# Side-chain recognition between a minibinder and a DUF1795 domain protein

The starting design was a three-helix minibinder of 65 residues, set against a DUF1795 domain-containing protein from Cyanophyceae. All structures and outcomes described here were computed, and remain plausible predictions untested by experiment.

Target sequence: MMNPNPQSSARLALHRFSLGLLVVAAVSCQVQSPPVPPPGGTGTPTGQPSPISAAPESGLYRSDRFGFQFAYPADQFVAHGETEFPPEVVAREAVQIWTIDHDRAIQAGEYEGGTEYPANVSVTVQPNPEGLSATDWIAQSDWFTDVREVQEVTVAGQQAIAFRSSGLYDMEQVLVPTPDGKNWVLITLNQVGTGESDAQYRQAYDRAIATLRFMP

Starting binder sequence: SEREKIRQELRKALQENPLNMAQKLFVETVFFKAIKKLAESKTGKLSKKDAKKFQKELEDFLSKN

A model of the two together, with the target as the first chain:
């Protein structure tokens, strides 16, 4: 029987996304990235070592490819990095930061079957081949809706922009240009509305921003 | 609101299906494209044509990756 009343396109789009995701889950060929061990929590012993402020609880993520690093509380979090993507994925590097408990639960499959994923932090490298300003890049990007609370900030010695947006989560982010202007480091806090989980991930978000450093 | 409903359902669907990092990033890209189309809509609804287009993009990517 033909349905003479078209369904709400918004609800249809949501339903179709859910069906598409179910198809992917049924294939079971998905590859989980292995946990990236925290980079050695001590600073490097050569070059220009930070005084280690690499206390035992500090973790360090370092991208040699794009010349940046940041710290996270390794006694509470793990960082998973990936640098190789199919051409349909625009990001050139991505780091997913989970609490140790949430990472364990995800790896154990405890979020399968409808359990809500927790808040999280991500750090991605996004190309800027046209050398756009932050404001112009955000406006042209497919990544952001409802951009608000835009503030100019200094991060890692760069003129950066902090802003909020709405998407899959309530999102706060900082968009930091690499020194050569060819890429962005985008640090994102994804919030789910629960104070405990959101507050814990805010610690990792704030630490990554505060410790972000570009290497010569 | 319609936007909030879409967000909650898609977040739930992503959370029910563990995705590798490339899949996650691409699904998020498609979601943002859909939300932008919804925001541009004069009826406040995503057209059936756009919904089918986004669904096909997602399915094609996820079947290969």
């Amino acid at each position: 029987m033909m349905n003479p009343n078209p369904q709400s396109s918004a609800r249809l789009a949501l339903h179709r996304f859910s069906l598409g995701l179910l198809v992917v889950a049924a294939v079971s060929c998905q590859v989980q990235s292995p946990p990236v061990p925290p980079p050695g929590g001590t600073g490097t012993p050569t070059g220009q070592p930070s005084p280690i402020s690499a206390a035992p609880e500090s973790g360090l993520y370092r991208s040699d490819r794009f010349g940046f690093q940041f710290a996270y509380p390794a006694d509470q979090f793990v960082a998973h990095g990936e640098t190789e993507f199919p051409p349909e994925v625009v990001a050139r590097e991505a780091v997913q930061i989970w609490t140790i408990d949430h990472d364990r639960a995800i790896q154990a499959g405890e979020y399968e079957g409808g359990t809500e994923y927790p808040a999280n932090v991500s750090v991605t490298v996004q190309p800027n081949p046209e050398g756009l300003s932050a404001t112009d890049w955000i406006a042209q990007s497919d990544w952001f809706t409802d951009v608000r609370e835009v503030q100019e900030v200094t991060v890692a010695g760069q003129q950066a922009i902090a802003f909020r947006s709405s998407g899959l989560y309530d999102m706060e982010q900082v968009l930091v240009p690499t020194p050569d202007g060819k890429n962005w480091v985008l640090i994102t806090l994804n919030q789910v509305g629960t104070g405990e989980s959101d507050a814990q991930y805010r610690q990792a978000y704030d630490r990554a921003i505060a410790t972000l450093r570009f290497m010569p | 609101s319609e936007r909030e409903k879409i967000r909650q359902e898609l977040r739930k669907a992503l959370q029910e299906n563990p995705l590798n990092m490339a899949q996650k990033l691409f699904v998020e890209t498609v979601f943002f494209k859909a939300i932008k189309k919804l925001a541009e809509s004069k009826t406040g609804k995503l057209s059936k044509k756009d919904a089918k287009k986004f669904q096909k993009e997602l399915e094609d990517f996820l079947s290969k990756n």

Helix 1 of the binder lay across target Leu168 and Tyr169, with salt bridges from its Arg3 and Arg11 to target Asp146 and Glu116, respectively. Helix 2 spanned two patches: its Met21 and Leu25 met target Phe85, while its Phe32 met target Trp143. Helix 3 placed Phe61 and Lys64 against the target loop around Glu88.

Each mutant was compared with its parent sequence, the best design up to that point. Mutations always refer to the binder.

## Leu10Lys

Binder Leu10, in helix 1, rested against target Phe17 and Leu168. Replacing it with lysine was expected to hurt, and leucine stayed. The mutant could not be placed reliably on the target. A charged amine was probably ill suited to these nonpolar neighbours, which could not replace the water it would lose.

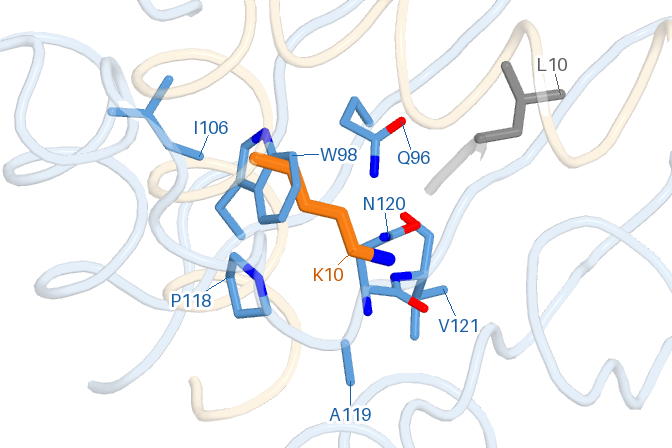
Leu10Lys laid onto the parent's pose near target Gln96, Trp98 and Pro118, with the old side chain gray, the new one orange and target residues blue. Dashes in these pictures mark polar contacts in a single prediction; some don't hold up in repeat predictions, and the text doesn't count them.

## Phe26Tyr and Thr29Gln

In binder helix 2, Phe26 lay against target Glu88, while Thr29 only grazed target Trp143. The double mutant was expected to be a stronger binder and became the parent sequence.

Tyr26 kept the contact with target Glu88. Gln29 hydrogen-bonded to the backbone of target Glu88 and Val90 and nestled against Val89, Val90 and Trp143. As the pose shifted, binder Lys36 gained a salt bridge to target Asp142, while binder Arg7 left target Tyr169 and binder Phe31 left target Gly167. Glutamine's length plausibly brought an amide to backbone groups beyond threonine's reach, although neither mutation was tested alone here.

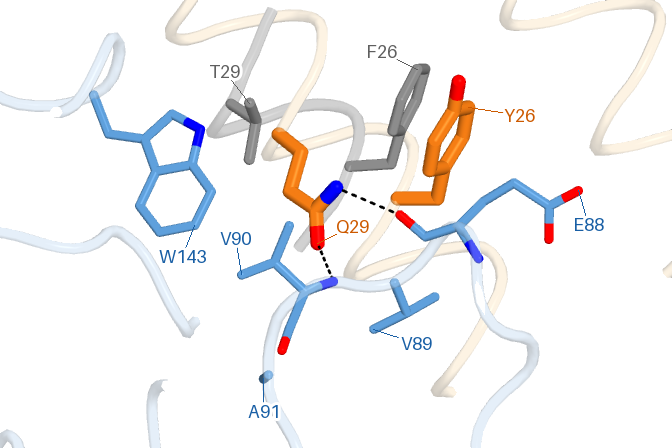
Thr29Gln and Phe26Tyr with target Glu88, Val89, Val90 and Trp143.

## Lys24Ile

Binder Lys24, in helix 2, had initially hydrogen-bonded to target Gln96 but had no consistent partner in this parent. Isoleucine gave a predicted loss and was not kept. It found no partner either, and the binder shifted, loosening the packing of its Lys36 against target Asp142. The local contacts did not explain the result.

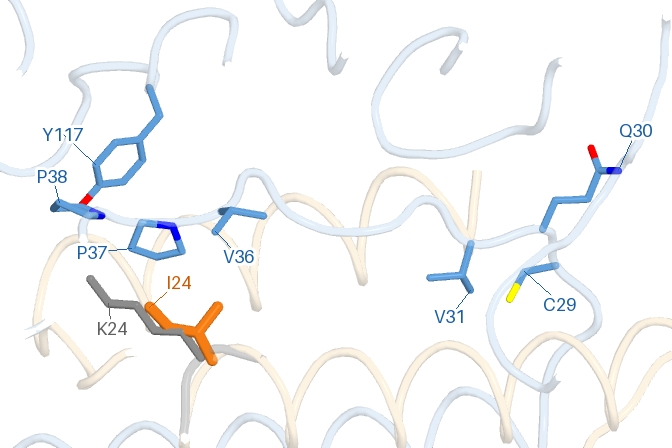
Lys24Ile with target Gln30, Val31, Pro37 and Tyr117.

## Met21Tyr and Val27Trp

Binder Met21 sat among target Glu82, Phe85 and Ala94, whereas Val27, also in helix 2, made no lasting contact. The pair was expected to hurt greatly, and the parent stood. No dependable pose emerged. A rigid ring may have fitted poorly where flexible methionine had lain, but the added tryptophan could also have been responsible.

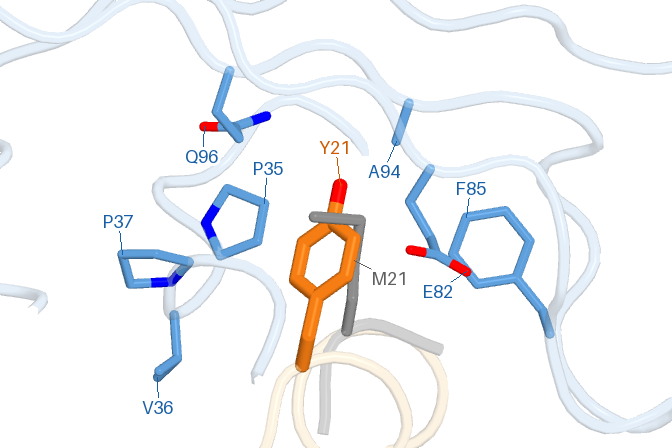
Met21Tyr with target Glu82, Phe85, Ala94 and Gln96.

## Gln29Ile and Leu58Gly

Binder Gln29 held the backbone of target Glu88 and Val90, while Leu58 in helix 3 had no regular partner in this parent. Mutating both brought a large predicted loss, and neither change was retained. The binding geometry became uncertain. Isoleucine cannot make side-chain hydrogen bonds and glycine tends to destabilize helices, so either could have contributed.

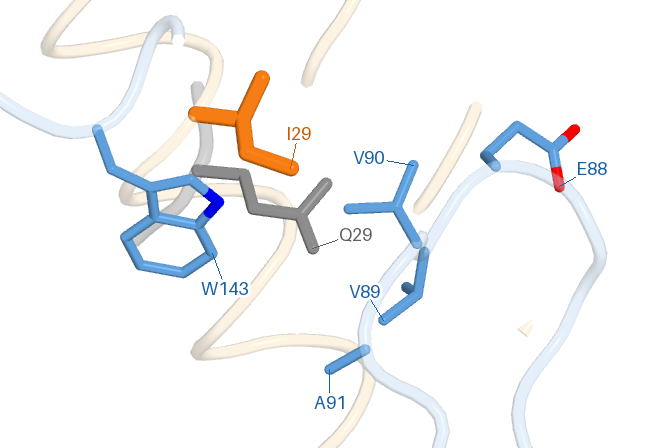
Gln29Ile with target Glu88, Val89, Val90 and Trp143.

## Asn65Ile

The binder's C-terminal residue, Asn65, leaned on target Pro86. With isoleucine there, the mutant was expected to be a much weaker binder and was set aside.

Ile65 merely brushed target Gln7. In the altered pose, binder Glu2, Ile6 and Glu9 met target Val24, Leu21 and Gly20, respectively. A hydrophobic terminus may have favored a different arrangement against the target's N-terminal region, in which added contacts did not amount to a better fit.

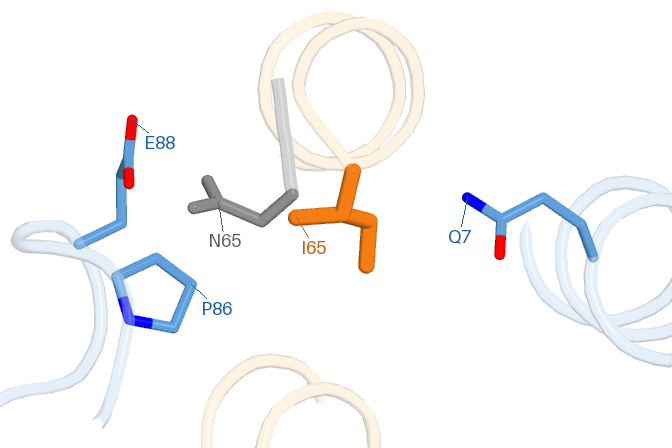
Asn65Ile with target Gln7, Pro86 and Glu88.

## Phe31Ile and Lys36Asp

In helix 2, binder Phe31 touched target Leu168, and binder Lys36 both paired with target Asp142 and hydrogen-bonded to the Ser141 backbone. Together the mutations were expected to hurt, so both were dropped.

The pose moved and Ile31 met target Phe17. Asp36 kept neither polar interaction and put a negative charge beside target Asp142. Repulsion was a likely cause, though inseparable from the removal of the aromatic ring.

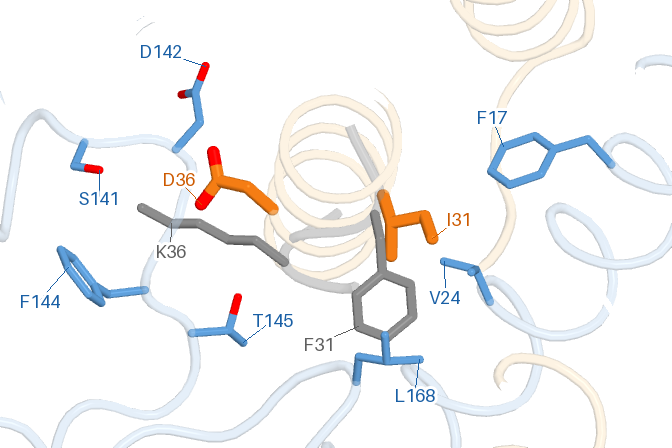
Lys36Asp and Phe31Ile with target Phe17, Ser141, Asp142 and Leu168.

## Phe32Ala and Phe61Asp

Binder Phe32, in helix 2, covered target Trp143 and Gly167; binder Phe61, in helix 3, covered target Pro86, Glu88 and Val89. The predicted loss on replacing them was large, and both rings stayed. The mutant had no trustworthy pose. Alanine presumably gave up nonpolar packing, while aspartate would have brought like charge toward target Glu88, but their shares of the loss were unknown.

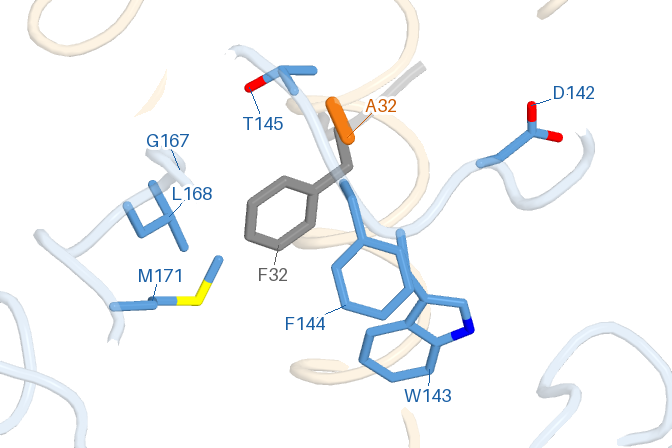
Phe32Ala with target Trp143, Gly167, Leu168 and Met171.

## Ala22Tyr and Lys64Tyr

Binder Ala22, in helix 2, abutted target Phe85, and binder Lys64, in helix 3, formed a salt bridge with target Glu88. Tyrosines at both sites were expected to make a far weaker binder, leaving the parent in place. The complex could not be modelled with confidence. Crowding at position 22, loss of the charge pair, or both could account for this.

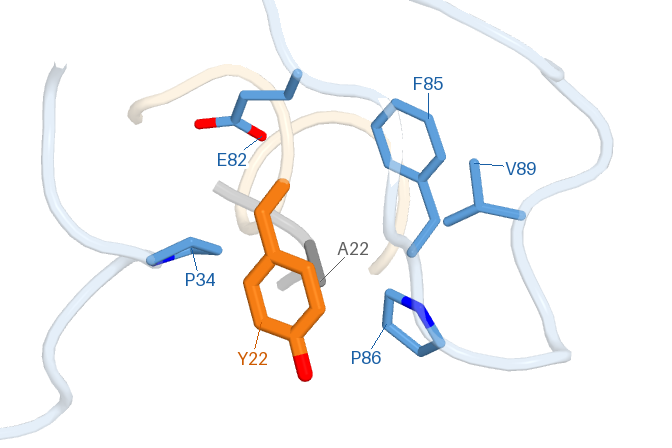
Ala22Tyr with target Glu82, Phe85, Pro86 and Val89.

## Tyr26Arg

Binder Tyr26 lay along target Glu88. Arginine at this helix 2 site produced a predicted loss, so tyrosine remained. Arg26 still touched the glutamate but formed no salt bridge with it, although the shifted pose paired binder Glu16 with target Arg16. The site appeared to suit an aromatic face better than a flexible chain of complementary charge.

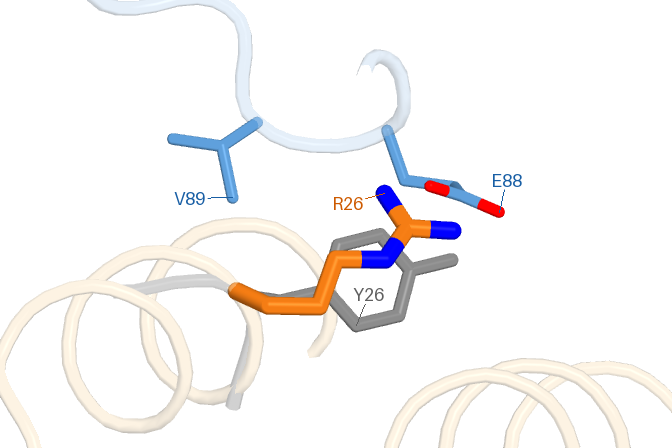
Tyr26Arg with target Glu88 and Val89.

## Asn65Trp

Tryptophan replaced the binder's terminal Asn65, which rested on target Pro86. The mutation was expected to hurt and was not carried forward. Trp65 only skimmed target Arg11 and Pro86, while the binder moved and its Phe31 regained target Gly167. As with isoleucine, a hydrophobic side chain seemed to sit less well here than asparagine. Size alone was an unlikely explanation, since the larger replacement cost less.

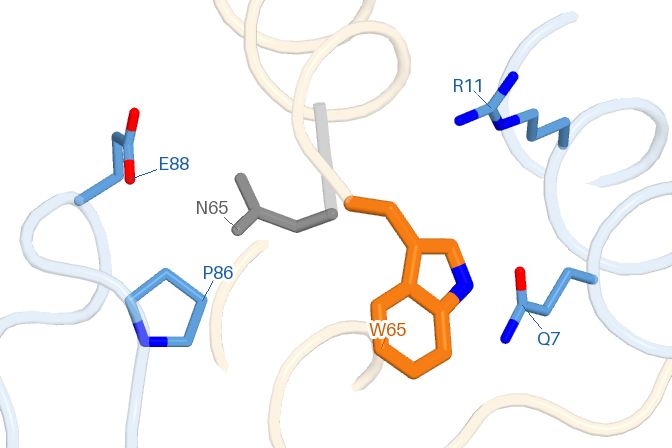
Asn65Trp with target Gln7, Arg11, Pro86 and Glu88.

## Ala22Trp and Glu28Thr

In binder helix 2, Ala22 touched target Phe85 and Glu28 had no persistent partner. This mutant was expected to be a much weaker binder, and the parent was kept. No reliable pose was found. Both mutants with a large ring at position 22 had now fared badly, suggesting limited room there, although each carried a second mutation.

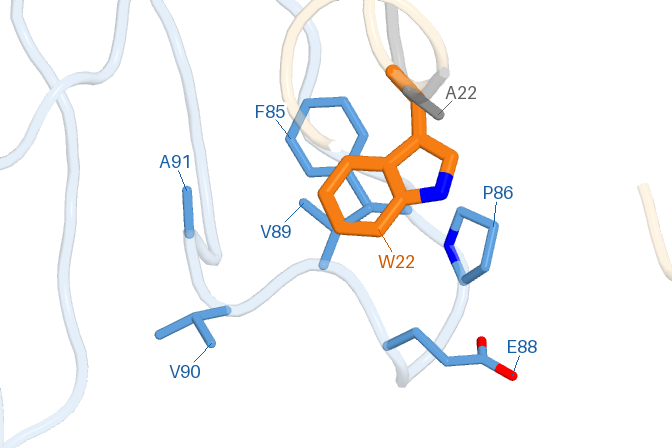
Ala22Trp laid onto the parent's pose, with target Phe85, Pro86, Glu88 and Val89.

## Gln29Met

Binder Gln29 combined hydrogen bonds to the target's Glu88 and Val90 backbone with packing against Val89, Val90 and Trp143. A predicted loss followed its replacement by methionine, and glutamine stayed.

Met29 retained only target Trp143. The binder resettled, bringing its Phe31, Ile35 and Phe54 against target Gly167, Thr145 and Leu21, respectively. Because methionine has similar reach but no amide, the comparison pointed to hydrogen bonding as glutamine's advantage.

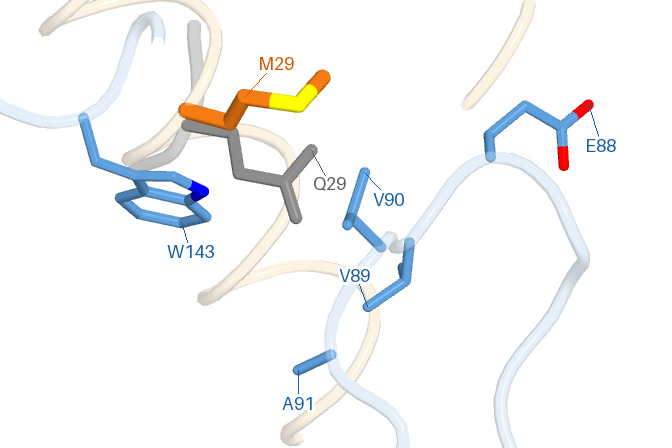
Gln29Met with target Glu88, Val89, Val90 and Trp143.

## Ala13Val

Binder Ala13, in helix 1, made only glancing contact with target Leu22. Valine was expected to help, and the mutant became the parent sequence.

Val13 itself just reached target Phe17. Elsewhere, binder Tyr26 gained target Val89, and binder Phe32 and Ile35 closed onto target Leu168, while the salt bridge from binder Lys36 to target Asp142 was lost. The benefit was probably indirect, arising from a change of pose that improved nonpolar packing along helix 2.

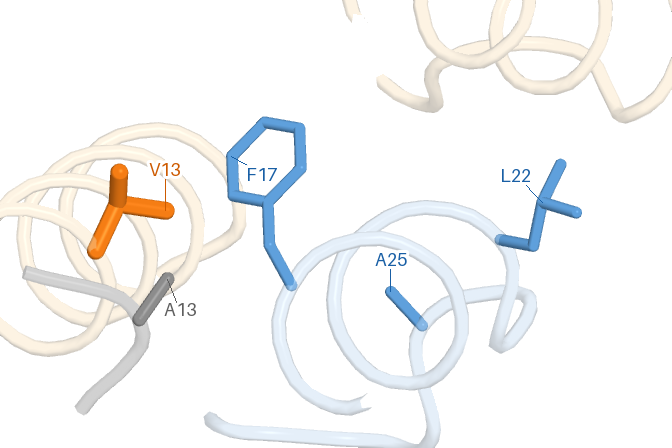
Ala13Val with target Phe17, Leu22 and Ala25.

## Glu16Gln and Phe54Ile

Neither Glu16 in binder helix 1 nor Phe54 in helix 3 consistently touched the target in this parent. Mutating them gave a large predicted loss, so both were left as they were.

The new residues also lacked partners, but the pose changed: binder Met21 lost target Phe85 and Ala94, and binder Phe61 lost target Val89. Altered packing within the binder might have been transmitted to the interface, though the contacts did not reveal how.

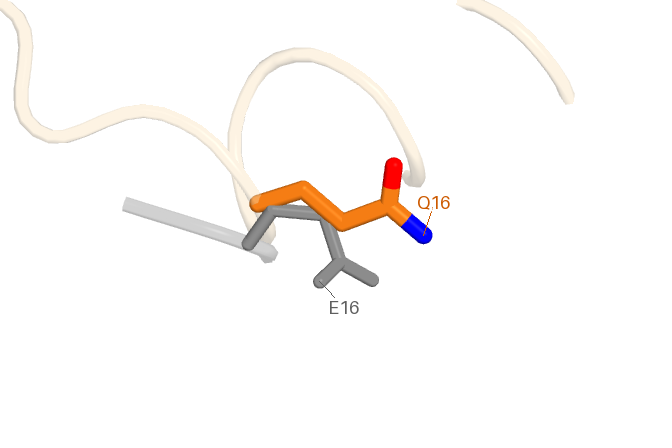
Glu16Gln with the parent binder laid onto the new pose and no target residue near enough to draw.

## Leu10Phe

In this parent, binder Leu10 contacted target Leu168. Phenylalanine brought a predicted gain and was adopted into the parent sequence.

The ring reached both target Leu168 and Tyr169. With the accompanying shift, binder Arg7 exchanged its hydrogen bond to the backbone of target Leu168 for bonds to the Gly167 and Tyr169 backbone. Binder Glu28 also met target Leu168, while binder Tyr26 released target Val89. Taken with the lysine mutant, this suggested that the site rewarded a broad, uncharged surface.

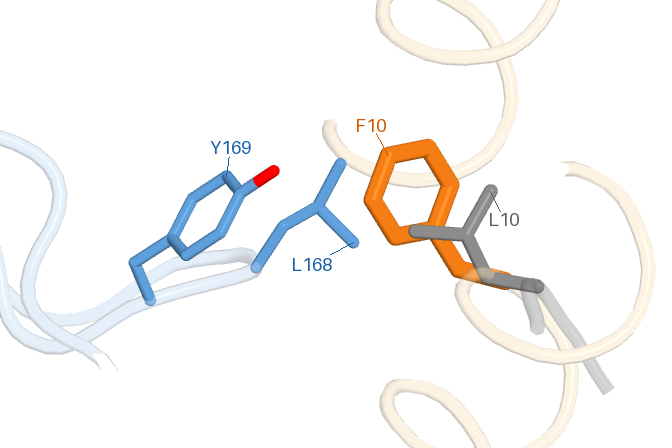
Leu10Phe with target Leu168 and Tyr169.

## Gln29Met alongside Phe10 and Val13

Binder Gln29 still bonded to the backbone of target Glu88 and Val90. In this background, methionine was expected to hurt severely and was not kept.

Met29 again touched only target Trp143. The pose shifted, and binder Glu28 and Phe32 gained contacts with target Tyr169, but binder Arg7 lost its bond to that residue. Binder Leu14 also parted from target Tyr117, and binder Met21 from target Phe85. Losses in two backgrounds supported the view that the amide helped hold the binder in register.

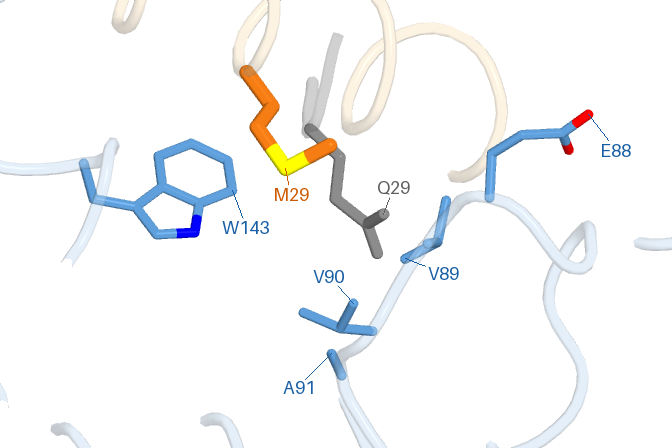
Gln29Met with target Glu88, Val90, Ala91 and Trp143.

## Gln15Ile

Binder Gln15, in helix 1, hydrogen-bonded to the backbone of target Thr115. Isoleucine left predicted binding essentially unchanged, and the parent was retained. Ile15 lay against target Thr115 and Glu116, while a shift drew binder Met21 away from target Gln96. The new packing may have roughly offset what was lost.

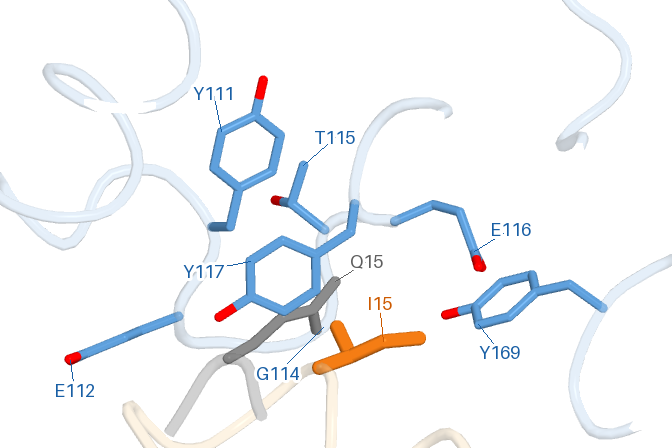
Gln15Ile with target Gly114, Thr115, Glu116 and Tyr117.

## The final design

The best design of the series carried Leu10Phe, Ala13Val, Phe26Tyr and Thr29Gln, and was expected to be a far stronger binder than the start. Its interface was modelled with confidence.

Final binder sequence: SEREKIRQEFRKVLQENPLNMAQKLYVEQVFFKAIKKLAESKTGKLSKKDAKKFQKELEDFLSKN

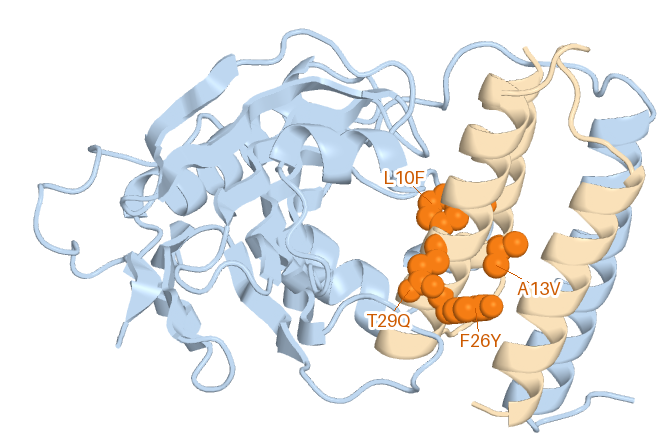
The whole final complex, with the target pale blue, the binder pale orange and side chains that differ from the start as orange spheres.

## What this target wants from a binder

The predictions favored nonpolar packing against the target's loops, combined with hydrogen bonds to their backbone. The clearest preferences were glutamine at binder position 29, bonding to target Glu88 and Val90, and phenylalanine at position 10, covering target Leu168 and Tyr169. Valine was preferred to alanine at binder position 13, tyrosine to arginine at 26, and lysine to isoleucine at 24. In the final complex, that lysine bonded to target Gln96 and Tyr117.

Paired mutations gave less direct support for keeping binder Met21 and a small residue at 22 beside target Phe85. They likewise favored aromatic rings at binder positions 31, 32 and 61, over target Leu168, Trp143 and Pro86, respectively, and lysines at 36 and 64, near target Asp142 and Glu88.

The predictions disfavored lysine at binder position 10, loss of the amide at 29 and a bulky hydrophobic residue in place of Asn65. More tentatively, they argued against large rings at 22, against acidic side chains facing the target's acidic loops, and against assuming that a residue with no target contact is free to change.